The target was a SPOR domain-containing protein from Rhodobacterales, and the sequence used here may represent just one domain of it. SPOR domains are best known for recognizing peptidoglycan in the bacterial cell wall.

Target sequence: PQTSSLDRPYIQIGIFSVEANANRTAQMMRDADLSPIVHEQSSSGRTFWRVVIGPAQTSAERNRMRETVRGLGFTDAYFVTN

The starting design was an 89-residue minibinder: GKIKTKEIKAPGYKKATVEAEKHEGFAVVKITAEDENGKEAVQKGRYDFKKKVLDPYILPKDIEEEEEEIVIIDFDEEELIKFLEEVAQ

The site on the target included a strand running from Gln12 to Phe16, along with Ser43, Arg46, Phe48 and Tyr78 on other strands. Helices contributed Asn21, Arg24, Met28 and Leu72, and a loop supplied Gly73 through Asp76.

Nothing was tested in the lab, so all the structures and changes in binding below are a model's predictions. Each candidate was built from the best design so far, the parent sequence, and compared with it. Mutations always refer to the binder.

## Candidate 1: L59N and D74L

L59N and D74L changed two loop residues. Neither had known contacts, because the starting design could not be placed reliably on the target.

The pair was predicted to boost binding and became the parent sequence. The new Asn59 lay against the target's Asp76 and Tyr78, hydrogen bonding to Gln12 and the backbone of Asp76, while Leu74 made no consistent contact. An amide can form bonds that leucine's side chain cannot, making Asn59 the likelier contributor, though it was not tried alone.

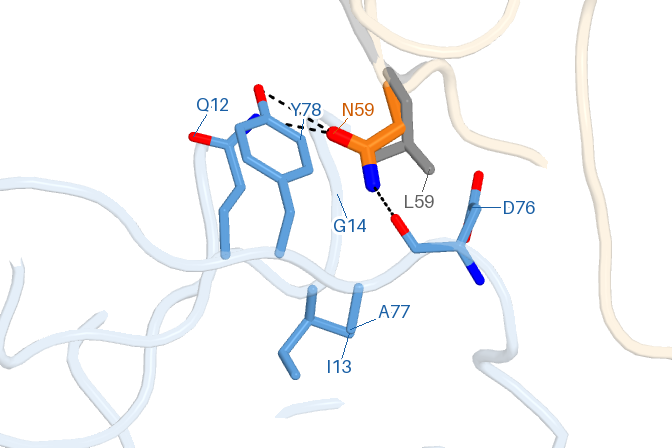
L59N near the target's Gln12, Asp76 and Tyr78, with the old side chain in gray, the new one in orange and target residues in blue. Each close-up shows one of several predicted models, with close polar atoms joined by dashes; the text counts only contacts that most of the models share.

## Candidate 2: K44R

K44R replaced a strand lysine that formed a salt bridge with the target's Asp76.

The model predicted a boost in binding, and the mutation was kept. Arginine preserved the salt bridge and also rested against Asp76, perhaps because its broad guanidinium group meets a carboxylate more fully. Elsewhere, the binder's Pro60 reached the target's Tyr78, while its Asp55, Tyr57 and Ile58 lost some packing.

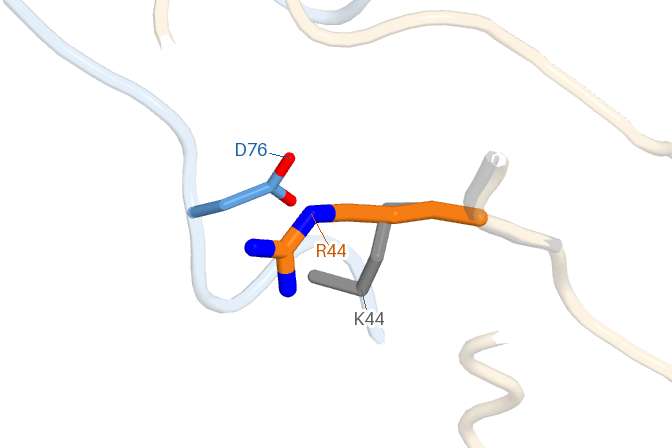
K44R beside the target's Asp76.

## Candidate 3: F26Q and I70V

F26Q removed a strand phenylalanine that touched the target's Leu72 and Gly73. I70V shortened a loop isoleucine nestled against the target's Ile15, Ser43 and Phe48.

Together they were predicted to diminish binding sharply, leaving no dependable placement for the binder. Both reduced nonpolar surface at the interface, so either could have been responsible.

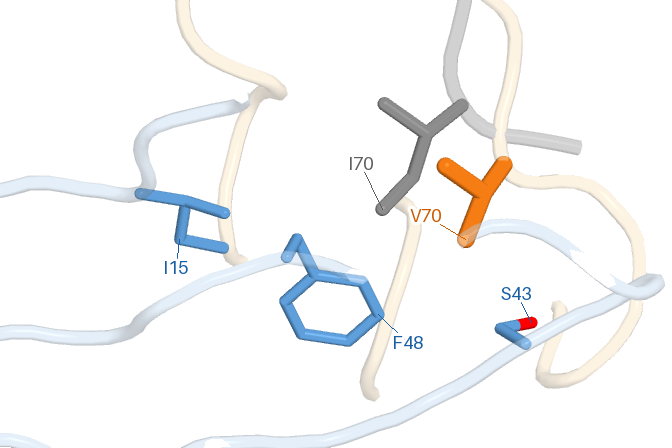
I70V with the target's Ile15, Ser43 and Phe48.

## Candidate 4: R44L

R44L put leucine in place of the arginine that leaned on the target's Asp76 and paired with its charge.

Predicted binding fell steeply, and the model no longer settled on a complex. Leucine offers a carboxylate neither charge nor side-chain hydrogen bonds, so this lone mutation suggested that the salt bridge was an important anchor.

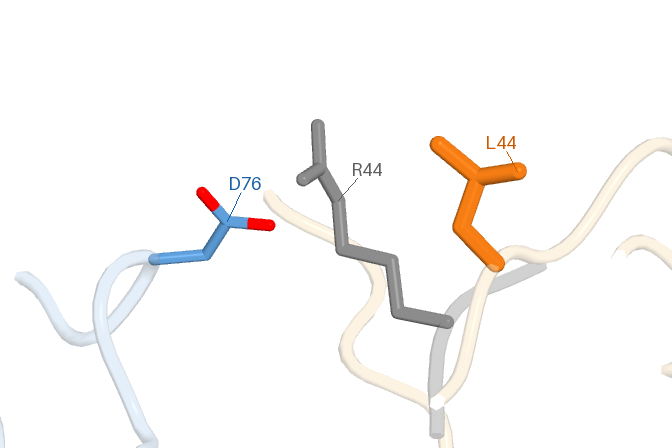
R44L next to the target's Asp76.

## Candidate 5: I72V

I72V trimmed a loop residue that contacted the target's Ser17 and Phe48.

This was predicted to boost binding, and Val72 joined the parent sequence. It stayed against the target's Phe48 but traded Ser17 for the target's Arg46, while the binder's Tyr57 regained contact with Gly14. The binder may have seated a little differently, though the contacts gave no clear reason for the gain.

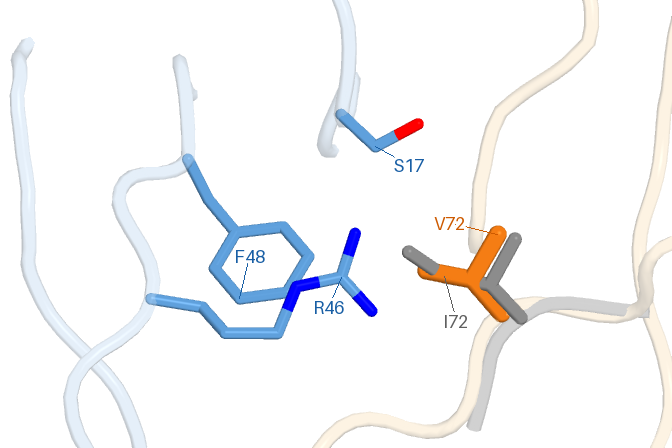
I72V among the target's Ser17, Arg46 and Phe48.

## Candidate 6: Y57H and K61E

Y57H altered a strand tyrosine that covered the target's Gly14, Phe16, Phe74 and Asp76 and hydrogen bonded to Asp76. K61E reversed the charge of a loop lysine lying against the target's Tyr78.

The combination was predicted to diminish binding greatly, and the binder's position became uncertain. Histidine may have been too small and polar for the space between the phenylalanines, or the new glutamate may have been unwelcome near Tyr78.

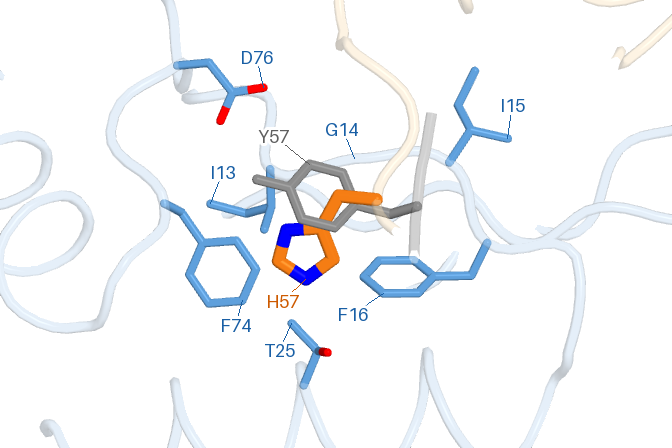
Y57H, laid onto the earlier design's pose, with the target's Gly14, Phe16, Phe74 and Asp76.

## Candidate 7: E24K and R44K

E24K flipped the charge of a loop residue with no regular target contact. R44K restored lysine where arginine had been packed and salt-bridged against the target's Asp76.

A large drop in binding was predicted. The binder's Lys24 stayed clear of the target and Lys44 kept the salt bridge, but both Lys44 and Tyr57 stopped packing against Asp76. That agreed with the earlier preference for arginine, although the charge reversal may have added to the loss.

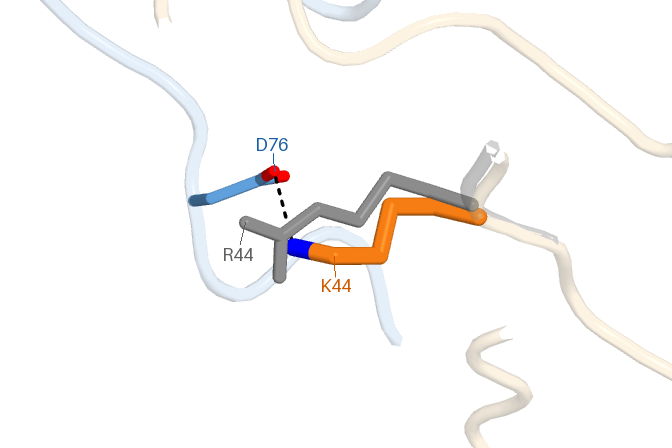
R44K alongside the target's Asp76.

## Candidate 8: Y57I and I70W

Y57I removed the ring and hydroxyl that engaged the target's Gly14, Phe16, Phe74 and Asp76. I70W enlarged the residue that touched Ile15, Ser43 and Phe48 and made a backbone hydrogen bond to Ser43.

Modelled binding was far weaker, with no trustworthy arrangement of the two proteins. Isoleucine could not supply tyrosine's hydrogen bond, and tryptophan may have crowded its neighbors, but the two effects could not be separated.

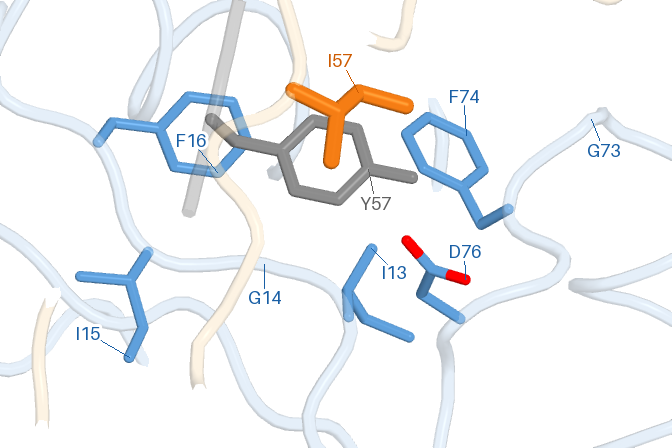
Y57I near the target's Gly14, Phe16, Phe74 and Asp76.

## Candidate 9: F26I and R44Y

F26I changed the ring resting on the target's Leu72 and Gly73, and R44Y replaced the salt-bridge partner of the target's Asp76.

These mutations were predicted to diminish binding severely, and the model could not dock the result with confidence. Losing the positive charge, as in R44L, may have been enough, so little could be concluded about Ile26.

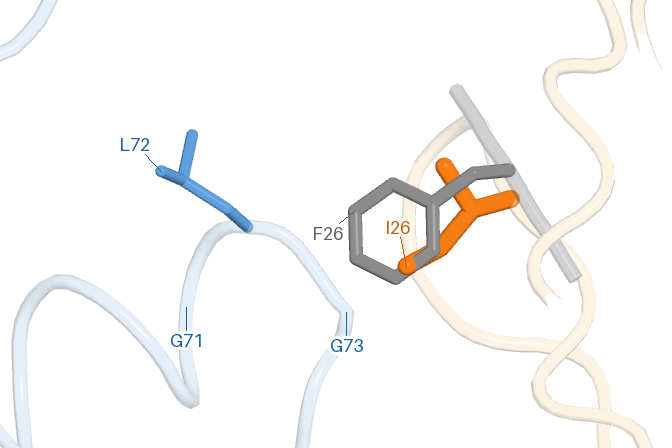
F26I beside the target's Gly71, Leu72 and Gly73.

## Candidate 10: P60A and I70F

P60A replaced a loop proline touching the target's Gln12, Ile15 and Tyr78. I70F put a ring where isoleucine met Ile15, Ser43 and Phe48.

The prediction was for greatly diminished binding. Ala60 only grazed proline's former partners. Phe70 kept Ile15 and Phe48, but its backbone hydrogen bond moved from Ser43 to the target's Arg46, and the binder's Val72 lost Phe48. A looser loop at position 60 or displacement by the larger ring could each have contributed.

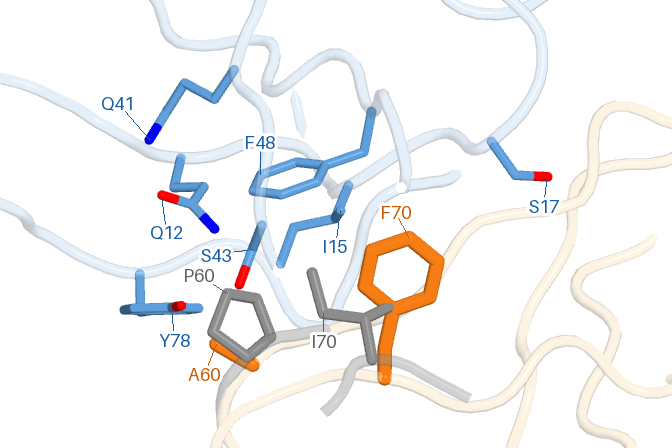
I70F and P60A with the target's Gln12, Ile15, Ser43, Phe48 and Tyr78.

## Candidate 11: E66R

E66R swapped an acid for a base at a loop position with no lasting target contact.

It was predicted to diminish binding. Arg66 did not engage the target either, and the binder's Tyr57 slipped off Gly14. The contacts did not explain the result well, though an indirect effect on loop shape or overall charge was possible.

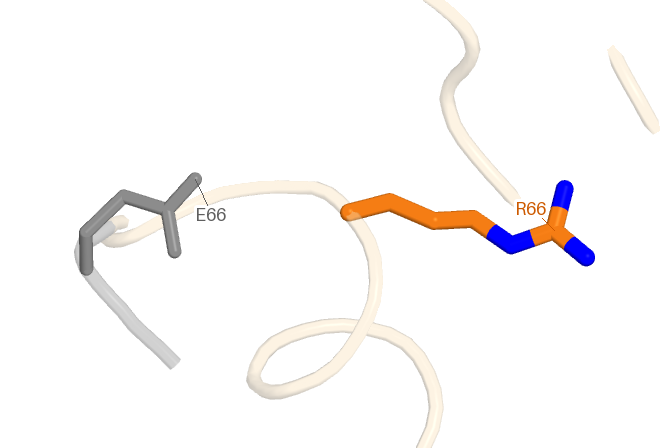
E66R, with the old binder laid onto the new pose and no target residue close enough to draw.

## Candidate 12: V72F

V72F enlarged the valine that sat against the target's Arg46 and Phe48.

Predicted binding was essentially unchanged, and the parent sequence kept valine. The ring touched the target's Phe16, Ser17 and Phe48, while the binder's Ile70 stopped packing against Ser43. Gains and losses may have cancelled, and small size alone evidently did not explain valine's advantage over isoleucine.

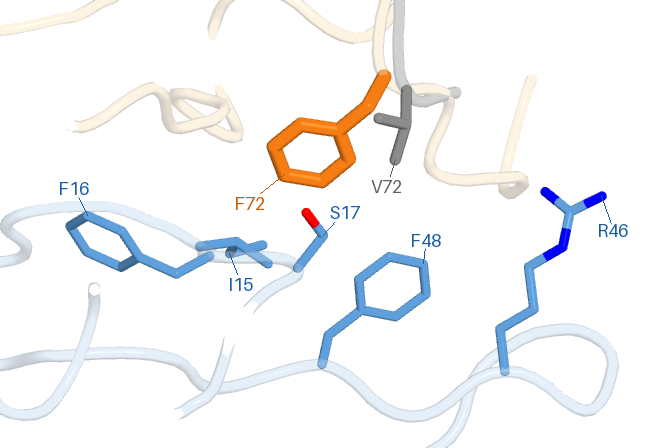
V72F among the target's Phe16, Ser17, Arg46 and Phe48.

## Candidate 13: I70E

I70E introduced an acid where isoleucine contacted the target's Ile15, Ser43 and Phe48, with its backbone bonded to Ser43.

On its own, this mutation was predicted to diminish binding drastically, and no reliable complex emerged. A carboxylate pressed against Ile15 and Phe48 would give up water without gaining a charged partner, which probably accounted for the loss.

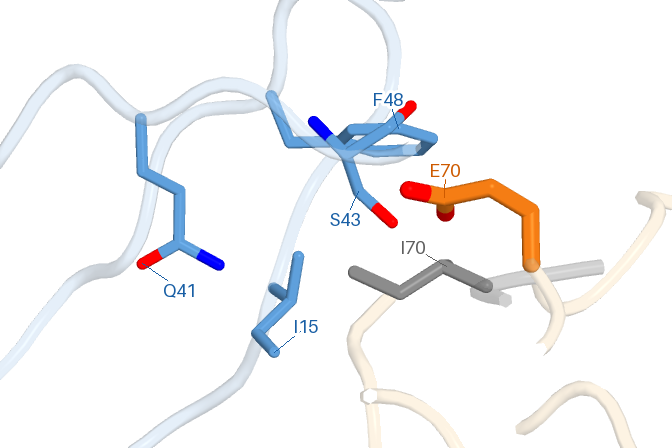
I70E, laid onto the earlier design's pose, with the target's Ile15, Ser43 and Phe48.

## Candidate 14: R46L

R46L replaced the binder's Arg46, a strand residue that lay along the target's Met28 and Phe74 and hydrogen bonded to the backbone of Leu72.

The model predicted a major loss of binding. The binder shifted, bringing Leu46 against the target's Phe16, Asn21 and Arg24. The binder's Phe26 left Leu72 and Gly73, and its Glu21 moved in. Arginine's long stem and hydrogen-bonding tip had probably held the binder in register, a job leucine could not do.

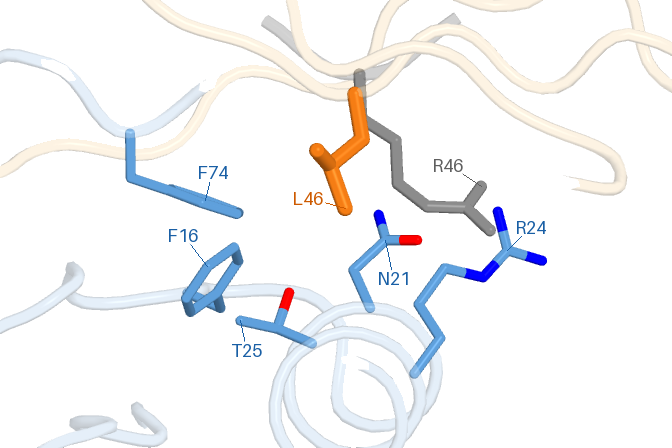
R46L, with the old binder laid onto the new pose, near the target's Phe16, Asn21, Arg24 and Phe74.

## Candidate 15: K61L and L74D

K61L changed the lysine lying against the target's Tyr78. L74D returned a loop residue without stable target contacts to its original aspartate.

The two were predicted to boost binding, and both were carried forward. Leu61 maintained the contact with Tyr78, the binder's Asp74 remained off the interface, and its Pro60 lost Gln12. Leucine may have suited the aromatic ring better, and aspartate may have suited an exposed loop, but neither was tested alone.

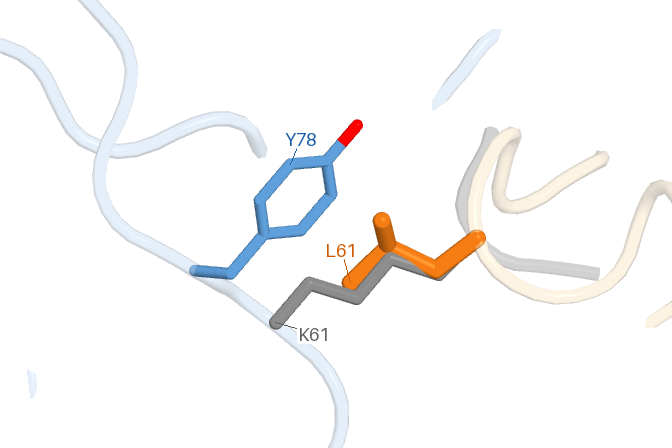
K61L against the target's Tyr78.

## Candidate 16: R46Q and I70M

R46Q shortened the arginine that spanned the target's Met28, Leu72 and Phe74 and bonded to the Leu72 backbone. I70M changed the isoleucine touching Ile15, Ser43 and Phe48.

Binding was predicted to be much diminished, and the binder had no well-defined position. Glutamine may have lacked the reach for the backbone bond, while flexible methionine may have fitted less snugly than isoleucine.

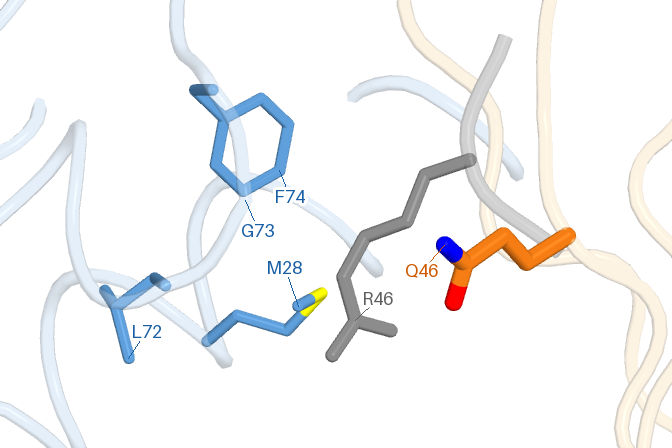
R46Q with the target's Met28, Leu72, Gly73 and Phe74.

## Candidate 17: R46I and L61I

R46I again replaced the arginine that met the target's Met28, Leu72 and Phe74. L61I moved the branch point of the side chain resting on Tyr78.

This candidate was predicted to diminish binding heavily. Ile46 ended up against the target's Phe16 and Asn21, Ile61 only brushed Tyr78, and the binder's Phe26 again left Leu72 and Gly73. The shift closely resembled that of R46L alone, pointing to the missing arginine as the likely cause.

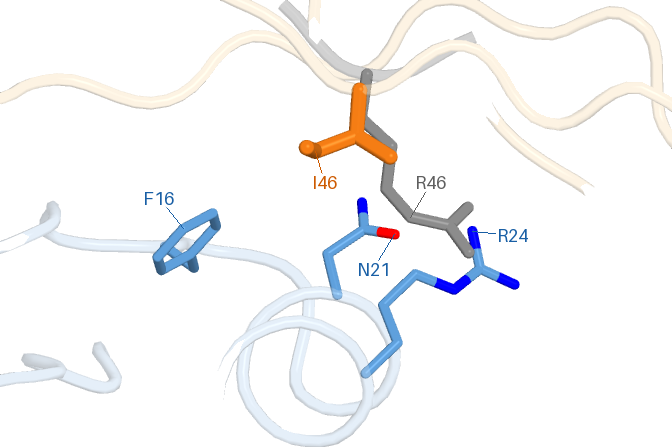
R46I, with the old binder laid onto the new pose, near the target's Phe16, Asn21 and Arg24.

## Candidate 18: F26L

F26L substituted leucine for the ring touching the target's Leu72 and Gly73.

Predicted binding held about level, so phenylalanine stayed. Leu26 touched only Gly73, and the binder's Asp55 and Tyr57 gave up some packing. An aromatic ring therefore seemed dispensable here, at least with another sizeable nonpolar side chain in its place.

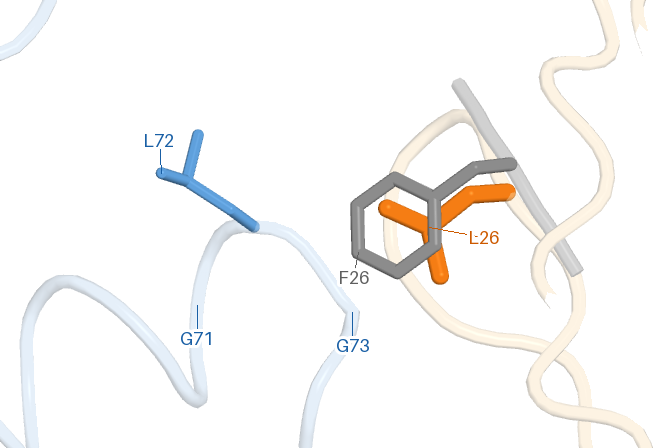
F26L next to the target's Gly71, Leu72 and Gly73.

## What this target wants from a binder

The best design was candidate 15, which differed from the start by K44R, L59N, K61L and I72V. It had a confidently modelled interface and was predicted to bind far better than the starting design.

Final sequence: GKIKTKEIKAPGYKKATVEAEKHEGFAVVKITAEDENGKEAVQRGRYDFKKKVLDPYINPLDIEEEEEEIVVIDFDEEELIKFLEEVAQ

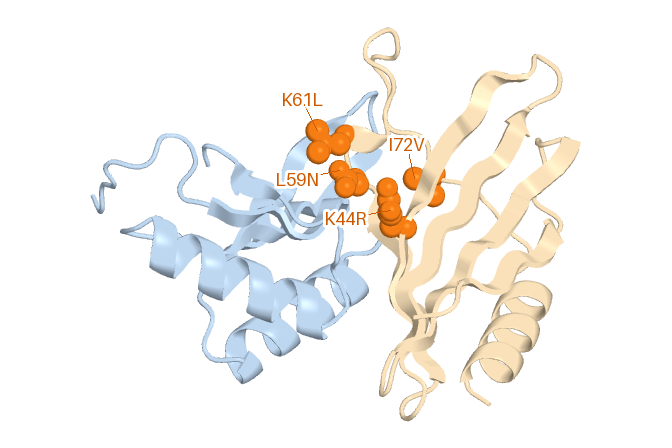
The final complex, with the target in pale blue, the binder in pale orange and side chains that differ from the start as orange spheres.

The predictions favored a binder that surrounded the target's Asp76 with polar partners: Arg44 for a salt bridge, and Tyr57 and Asn59 for hydrogen bonds. Tyr57 also covered the target's Phe16 and Phe74, although it was never mutated alone. The binder's Arg46 was favored too, apparently for combining a long nonpolar stem with a tip that reached the backbone of the target's Leu72. The binder's Ile58 paired backbone to backbone with Ile15, and its Asp55 formed a salt bridge with Arg24, but neither was varied.

Around this core, the predictions favored nonpolar side chains: Pro60 and Leu61 against the target's Tyr78, and Ile70 against its Ile15 and Phe48. There was some latitude at binder position 72, where valine and phenylalanine did about equally well, and at position 26, which accepted phenylalanine or leucine.

The clearest things to avoid were leucine in place of either Arg44 or Arg46, and an acid at position 70. Every other replacement of Ile70 also came with a large predicted loss, though always alongside a second mutation. Even away from the interface, the charge reversal E66R carried a predicted cost.